User: The target is a RelE/ParE family toxin of a type II toxin-antitoxin system from an unclassified Rhizobium. How does the starting antibody Fv sit on it?

Target: MKDGWTFSYSETALRGLASIYRYIAEQNPDAASRFIVDIDHKISALAHNKVRGAPRDWLHQGLRVFPYKERCIYFIAQHHQIRVIRVLHGRQNVTPDMFAPNAED

Starting design: VH: EVQLVESGGGLVQPGGSLKLSCAASGFTFSDVAIHWVRQASGKGLEWVGRITTKAFKYATAYAASMRGRLTISRDDSKNTAFLQMNSLKSDDTAMYYCVIGQEETPFQWGQGTLVTVSS VL: DIVMTQSPLSLSVTPGEPASISCRSSQSGLYKFLPMLLEWYLQKPGQSPQPLIYLASIRASGVPDRFSGSGSGTDFTLKIIRVEAEDAGTYYCMQFIHIPLTFGQGTRLEIK

A model of the two together, with the target as the first chain:
């Protein structure tokens, strides 16, 4: 591999992505597939280029955000890795509890 | 609690018609697409079709084997979806389920309504 | 259409012993990073299918932790650590990558 970073998805990010996928796919499966591939390629590019995004420490320590199209990609960048925490709609209200670890209340 | 209750099944002769209903409660019905899935006795599960939401202009899609014989519709004011079946054949005999997927949950199924096509 | 193939089609297990059911999709590109576009259901006699596992590995609400799901590439597995009498029924996998939604043929689990 080159000296770029790797990336991974939290379980919460995967649930959110699957939820968005299902919503789109119920109307247009090809569009849903394009969305998933597009998001994955974008996150891969963020990792490869070591993109830092904008800080969101008030939501969760170390959290960063990168806006992409009508979505916001929330992630933590550490140890040569991007860990995606959530992918949310850009107009969505966000709160700190949305970025808690994979514990259920 | 999410509930899906299918009704309108029964005995019908080949070539006949039947309209099934799926009454829903416990969630925002207008926010989800509605799928129909069937199961012949002792057999596997077969997707029949779906209707989207108002935001997607209630677009419909149907399994190829059923195309031209089905119409799926919905009435969001009554929280009800419908499956109109025409030109019924004996191999349409099955339990018919309505199925929905809410955000970040598995697909949820109704209890089914039995359609029997027999002379 | 994506073809889902289950094995075995029938399984007889002594209470307390493990059980394993596999599901294979006809498309290797079903998921690059989303192996989870797959659900598992249990259908008990006389009932509708009930969700067990969604997103390939997440237990549905109320499902005991003896159930687990995993998958890689085109191959997915449902495991039951210690089978109980209430686990009897037919298990189905389903993909929801695109319509038509397609199901495995089913695996009938009997308890001895």
């Amino acid at each position: 591999m080159k000296d770029g970073w790797t990336f991974s998805y939290s379980e919460t990010a995967l649930r959110g992505l699957a939820s968005i996928y299902r919503y789109i796919a119920e109307q247009n499966p090809d569009a849903a597939s394009r969305f998933i591939v597009d998001i994955d390629h974008k996150i891969s590019a963020l990792a490869h280029n070591k993109v830092r995004g904008a800080p969101r420490d008030w939501l969760h320590q170390g959290l960063r955000v990168f806006p992409y199209k009508e979505r916001c990609i929330y992630f933590i960048a550490q140890h040569h890795q991007i860990r995606v925490i959530r992918v949310l709609h850009g107009r969505q209200n966000v709160t700190p509890d949305m970025f808690a670890p994979n514990a259920e209340d | 609690e999410v509930q899906l209750v299918e009704s309108g099944g029964g005995l019908v002769q080949p070539g006949g018609s039947l309209k099934l209903s799926c009454a829903a409660s416990g969630f925002t019905f207008s926010d989800v697409a509605i799928h129909w899935v069937r199961q012949a006795s002792g057999k596997g599960l077969e997707w029949v079709g779906r209707i989207t939401t108002k935001a997607f202009k209630y677009a419909t899609a149907y399994a190829a084997s059923m195309r031209g014989r089905l119409t799926i519709s919905r009435d969001d004011s009554k929280n009800t979806a419908f499956l109109q079946m025409n030109s019924l054949k004996s191999d349409d005999t099955a339990m018919y389920y309505c199925v929905i997927g809410q955000e970040e949950t598995p697909f949820q199924w109704g209890q089914g309504t039995l359609v029997t096509v027999s002379s | 259409d994506i073809v889902m193939t289950q094995s075995p089609l029938s399984l007889s297990v002594t209470p307390g012993e493990p059980a394993s059911i596999s599901c294979r999709s006809s498309q290797s590109g079903l998921y690059k990073f989303l192996p989870m576009l797959l659900e598992w259901y249990l259908q008990k006699p006389g009932q509708s299918p009930q969700p067990l596992i969604y997103l390939a590995s997440i237990r549905a609400s109320g499902v005991p932790d003896r159930f687990s799901g995993s998958g890689s590439g085109t191959d997915f597995t449902l495991k039951i650590i210690r089978v109980e009498a209430e686990d009897a029924g037919t298990y189905y996998c389903m993909q929801f990558i695109h319509i038509p939604l397609t199901f495995g043929q089913g695996t009938r689990l009997e308890i001895k």

Model: It lies mainly along the target helix carrying Arg15, Tyr21, Arg22 and Glu26. Heavy CDR3 makes backbone hydrogen bonds to target Ser19 and Arg22, while heavy CDR2 covers target Tyr23, Glu26 and Gln27. Light CDR1 spreads over a largely hydrophobic target patch of Leu14, Ala18, Tyr21 and Ile36.

All structures and binding outcomes here come from computation, and none has been measured. Numbering runs sequentially along each chain.

User: What does light Tyr31→Leu do?

Model: This mutant outperforms the starting design in silico and becomes the parent, the base for further substitutions. The tyrosine has no stable target contact, whereas leucine rests against target Tyr21 and Ile36. A smaller aliphatic side chain probably fits this patch better.

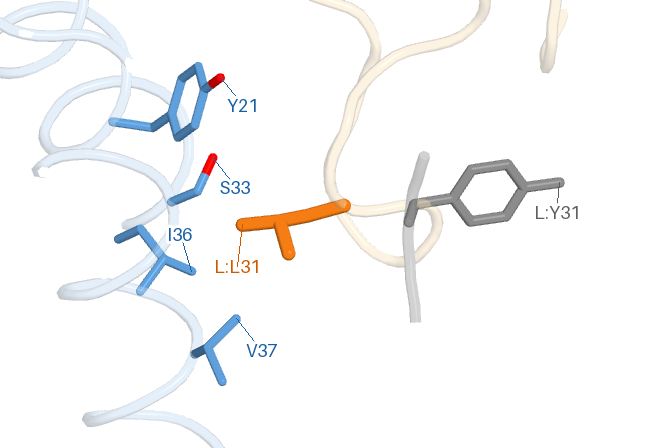
Light Tyr31→Leu with target Tyr21 and Ile36, showing the old side chain in gray, the new in orange and target residues in blue. These views use one predicted model apiece and draw its polar contacts as dashes; a bond that most other predictions lack is treated as absent in the text.

User: How about light Ile58→Leu + light Ile97→Leu?

Model: The pair scores below the parent and is dropped. Light 58 still meets target Arg15, and light 97 target Tyr21, but light Phe33 loses target Ile36 and light Leu34 loses target Tyr21. Altered branching may disturb nearby packing.

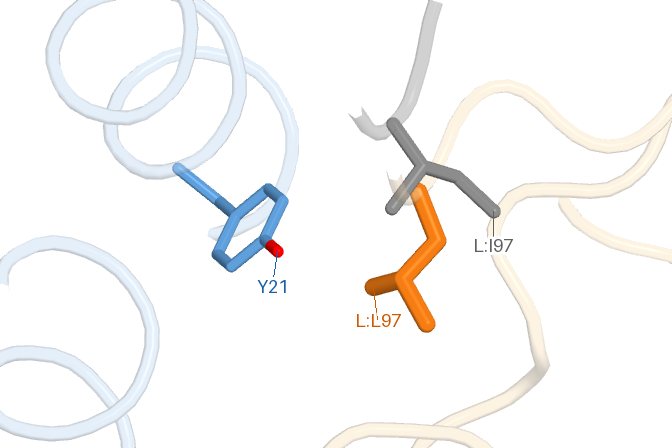
Light Ile97→Leu beside target Tyr21.

User: And heavy Phe56→Leu + light Leu34→Tyr?

Model: Predicted affinity is lower, so the parent stays. Heavy 56 trades target Tyr23 for Glu26, and light 34 leaves target Leu17, Ala18 and Tyr21 for Tyr9. The antibody shifts, and heavy Arg50 loses its hydrogen bond to the target Glu26 backbone. Either substitution could be responsible.

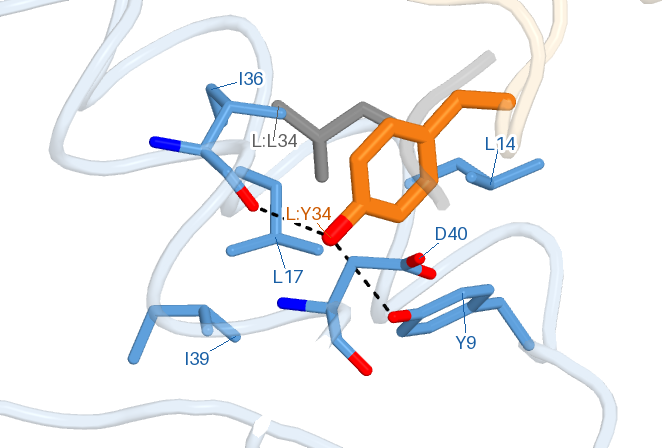
Light Leu34→Tyr near target Tyr9, Leu17 and Ile36, with the old binder overlaid on the new pose.

User: What happens with light Phe33→Asn?

Model: The calculation disfavors it. The CDR1 ring lies against target Tyr9, Ile36 and Asp40, while asparagine reaches only target Phe7. Neighboring light Leu31 also loses target Ile36, so reduced hydrophobic coverage is a plausible cost in this parent.

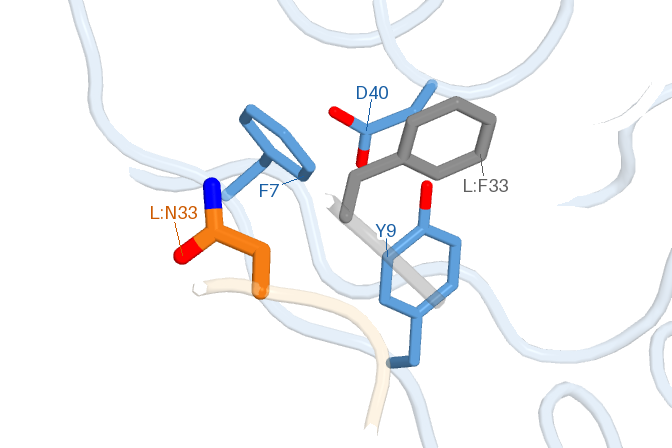
Light Phe33→Asn with target Phe7, Tyr9 and Asp40, the old binder overlaid on the new pose.

User: What about light Pro35→Phe + light Leu37→Tyr?

Model: This mutant scores far below the parent. Originally, light Pro35 touches target Leu14, and light Leu37 sits against target Ala18 and Tyr21. The aromatic replacements may crowd CDR1 against the helix, but the mutant cannot be placed reliably, so its contacts are unknown.

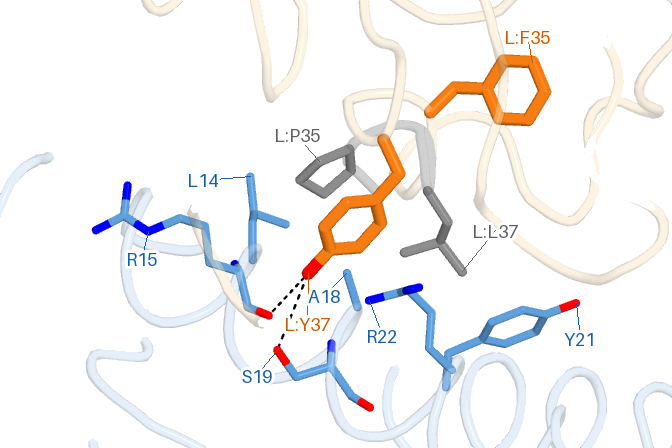
Light Pro35→Phe + light Leu37→Tyr with target Leu14, Ala18 and Tyr21.

User: How does light Leu34→Ile fare?

Model: Its predicted effect is negative, and leucine stays. Leucine contacts target Leu17, Ala18 and Tyr21, whereas isoleucine meets target Ile36 instead. In this loop arrangement, giving up the central helix apparently costs more than the new contact returns.

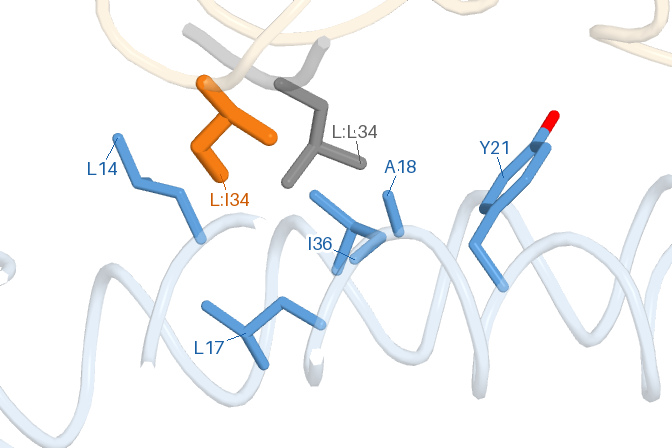
Light Leu34→Ile among target Leu17, Ala18, Tyr21 and Ile36.

User: And heavy Phe56→His?

Model: It underperforms the parent in silico. Histidine keeps the CDR2 packing against target Tyr23 and Gln27 and adds backbone-mediated hydrogen bonds with both. Elsewhere, heavy Thr52 loses target Gln27, and light CDR1 loses contacts with target Tyr9 and Leu17, which may offset those bonds.

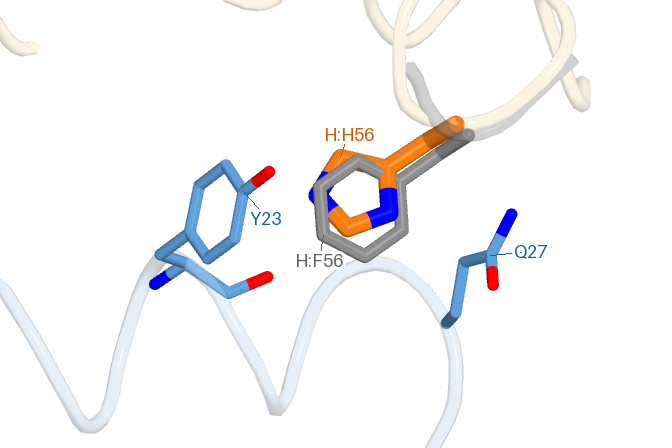
Heavy Phe56→His with target Tyr23 and Gln27, the old binder overlaid on the new pose.

User: What does heavy Glu104→Val + heavy Phe107→Asn do?

Model: It lowers predicted affinity and is set aside. Valine keeps the backbone hydrogen bond to target Ser19, while its packing moves from target Gly16 to Arg15. Asparagine replaces ring packing against target Arg22 and Glu26 with a hydrogen bond to that arginine, which loses its bond to the heavy Gln102 backbone. The CDR3 hold on the arginine may suffer, though the substitutions' effects cannot be separated.

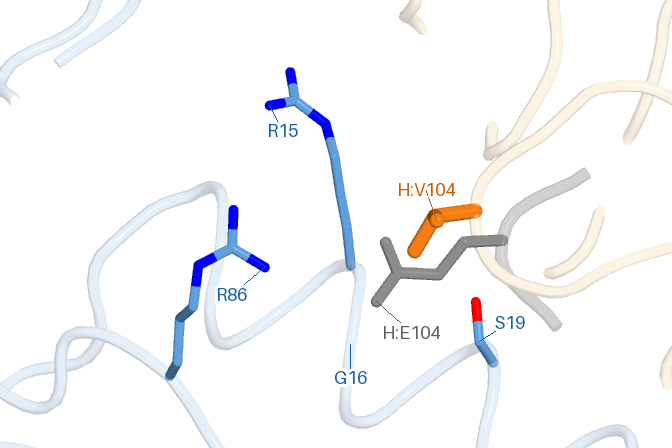
Heavy Glu104→Val near target Arg15, Gly16, Ser19 and Arg86.

User: What about light Ile97→Leu alone?

Model: It scores below the parent. Leucine stays against target Tyr21 and adds a backbone hydrogen bond to it, yet light CDR1 loses contacts with target Leu14, Tyr21 and Ile36. The CDR3 isoleucine may help position that neighboring loop.

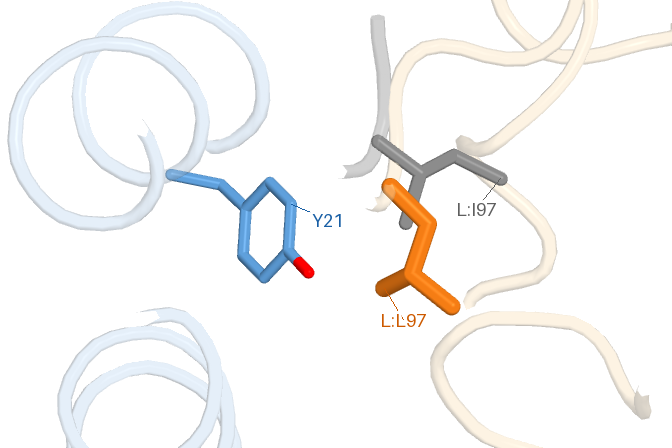
Light Ile97→Leu with target Tyr21.

User: And heavy His35→Leu?

Model: This is disfavored by the calculation. The CDR1 histidine only grazes target Glu26, and leucine makes no lasting contact. Heavy Glu103 loses target Ser19 and light Ile97 loses target Tyr21, suggesting that the histidine supports the surrounding loops.

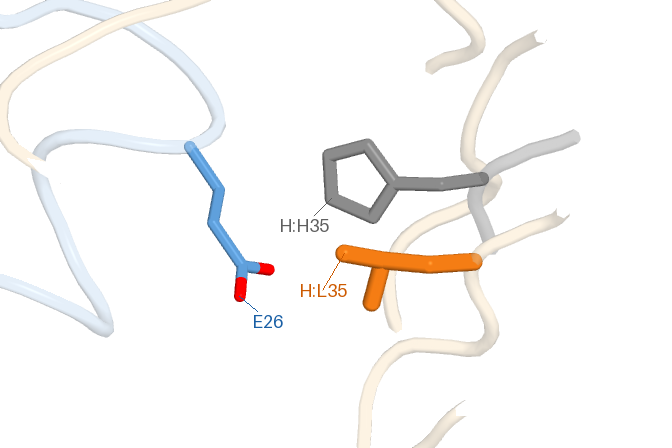
Heavy His35→Leu near target Glu26.

User: How does light Pro35→Leu + light Ala60→Glu fare?

Model: Predicted affinity is higher, and this mutant becomes the parent. Light 35 gives up its contact with target Leu14, while light 60 in CDR2, previously unengaged, forms a salt bridge with target Arg15. The antibody repositions: heavy Arg50 swaps its hydrogen bond with target Glu26 for a salt bridge, and the heavy Glu104 backbone bonds to target Arg15. Charge pairing is a plausible explanation, but removing proline may also free the loop.

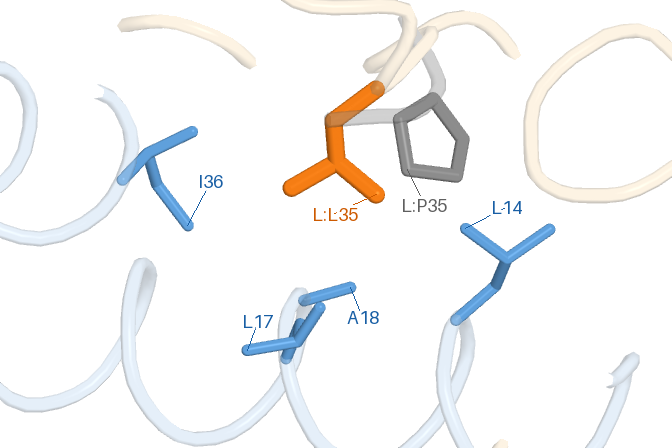
Light Pro35→Leu with target Leu14, Leu17, Ala18 and Ile36, the old binder overlaid on the new pose.

User: What does light Leu34→Ile do on this parent?

Model: Here the predicted effect is positive, and the substitution is carried forward. The leucine now has no stable contact to sacrifice, and isoleucine reaches target Tyr9. Light Leu35 also gains target Ala18, and light His98 gains target Pro29. The rearranged loop probably explains the reversal.

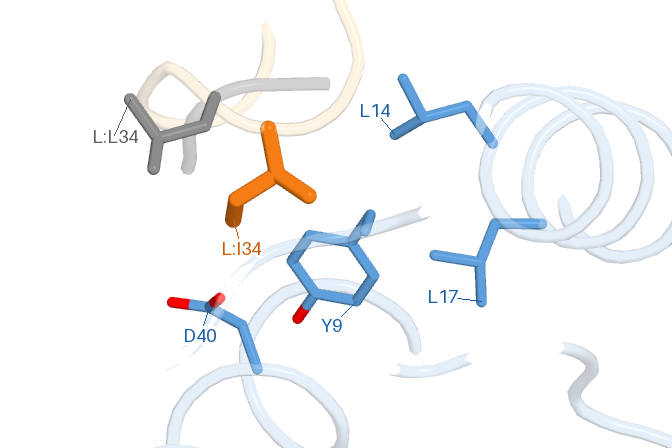
Light Leu34→Ile near target Tyr9, Leu14, Leu17 and Asp40.

User: And light Leu37→Val?

Model: It underperforms heavily in silico. Both side chains touch target Tyr21, so the contacts do not explain a drop this large. The shorter, beta-branched valine may fill the space less well.

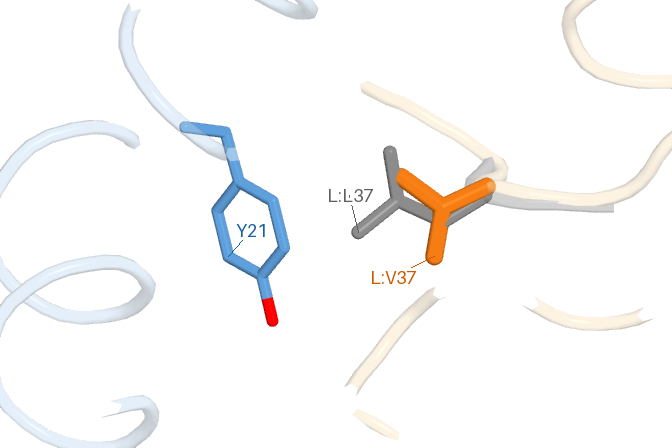
Light Leu37→Val beside target Tyr21.

User: What about heavy Glu104→Asp + light Ile58→Asn?

Model: Predicted affinity is far lower, so neither is kept. In the parent, heavy Glu104 forms a salt bridge with target Arg86 and backbone hydrogen bonds with target Arg15 and Ser19, while light Ile58 leans on target Glu11 and Leu14. The mutant has no trustworthy modelled placement, so shorter acidic reach and lost hydrophobic packing are only possible causes.

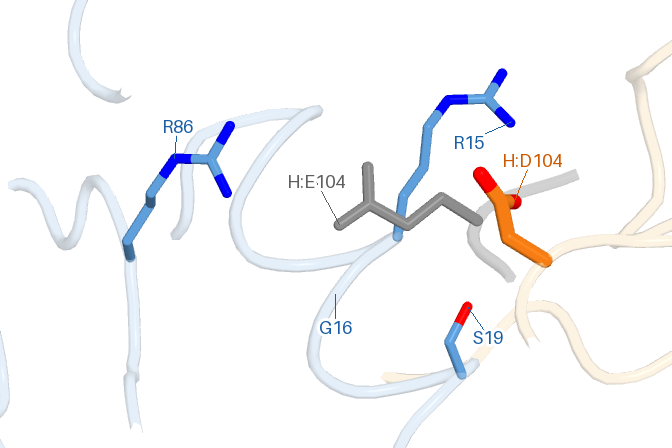
Heavy Glu104→Asp with target Arg15, Ser19 and Arg86.

User: How does heavy Phe107→Ile do?

Model: The calculation strongly disfavors it. Phenylalanine lies against target Arg22, which isoleucine hardly reaches. Heavy Glu103 also loses target Ser19, and heavy Glu104 loses target Arg15. The flat ring likely both covers the arginine and steadies CDR3.

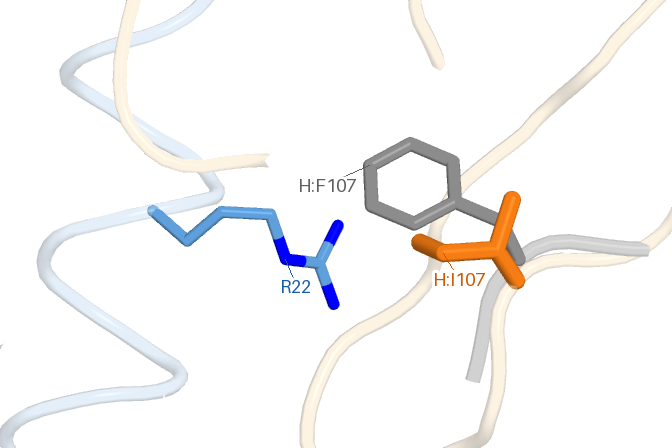
Heavy Phe107→Ile with target Arg22, the old binder overlaid on the new pose.

User: And heavy Phe56→His + light Phe33→Asn?

Model: The pair scores above the parent and is kept. Histidine preserves packing against target Tyr23, Glu26 and Gln27 and hydrogen-bonds to that glutamate, although heavy Arg50 loses its salt bridge there. Light 33 has no stable target contact before or after, so removing its ring probably costs little now. Each substitution is disfavored alone on an earlier parent, and either the changed pose or their pairing could explain the difference.

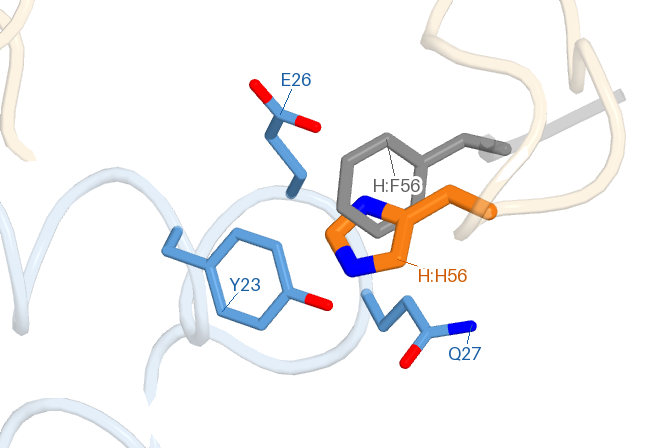
Heavy Phe56→His with target Tyr23, Glu26 and Gln27.

User: Which design is best overall?

Model: This last mutant, which scores far above the start and has a confidently predicted interface. It carries heavy Phe56→His + light Tyr31→Leu + light Phe33→Asn + light Leu34→Ile + light Pro35→Leu + light Ala60→Glu.

Final design: VH: EVQLVESGGGLVQPGGSLKLSCAASGFTFSDVAIHWVRQASGKGLEWVGRITTKAHKYATAYAASMRGRLTISRDDSKNTAFLQMNSLKSDDTAMYYCVIGQEETPFQWGQGTLVTVSS VL: DIVMTQSPLSLSVTPGEPASISCRSSQSGLLKNILMLLEWYLQKPGQSPQPLIYLASIRESGVPDRFSGSGSGTDFTLKIIRVEAEDAGTYYCMQFIHIPLTFGQGTRLEIK

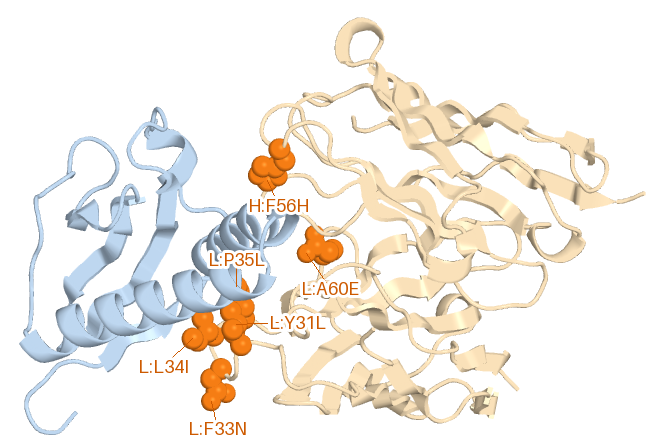
The final complex, with the target pale blue, the binder pale orange and side chains that differ from the start as orange spheres.

User: What does this target want from a binder?

Model: The predictions favor aliphatic side chains over the target's Leu14, Ala18, Tyr21 and Ile36 patch: leucine at light 31, 35 and 37, and isoleucine at light 97 and, in the final pose, light 34. Around that patch they favor complementary polar groups, with light Glu60 facing target Arg15, heavy Glu104 facing target Arg86 and, in the final context, heavy His56 facing target Glu26. Target Arg22 is best served by the heavy Phe107 ring and heavy CDR3 backbone hydrogen bonds.

They disfavor shortening light Leu37, replacing heavy Phe107 or heavy His35, placing aromatics at light 35 and 37 together, and combining a shorter acid at heavy 104 with a polar light 58. Preferences at light 33, light 34 and heavy 56 vary with the surrounding design, so they deserve another look whenever the predicted pose moves.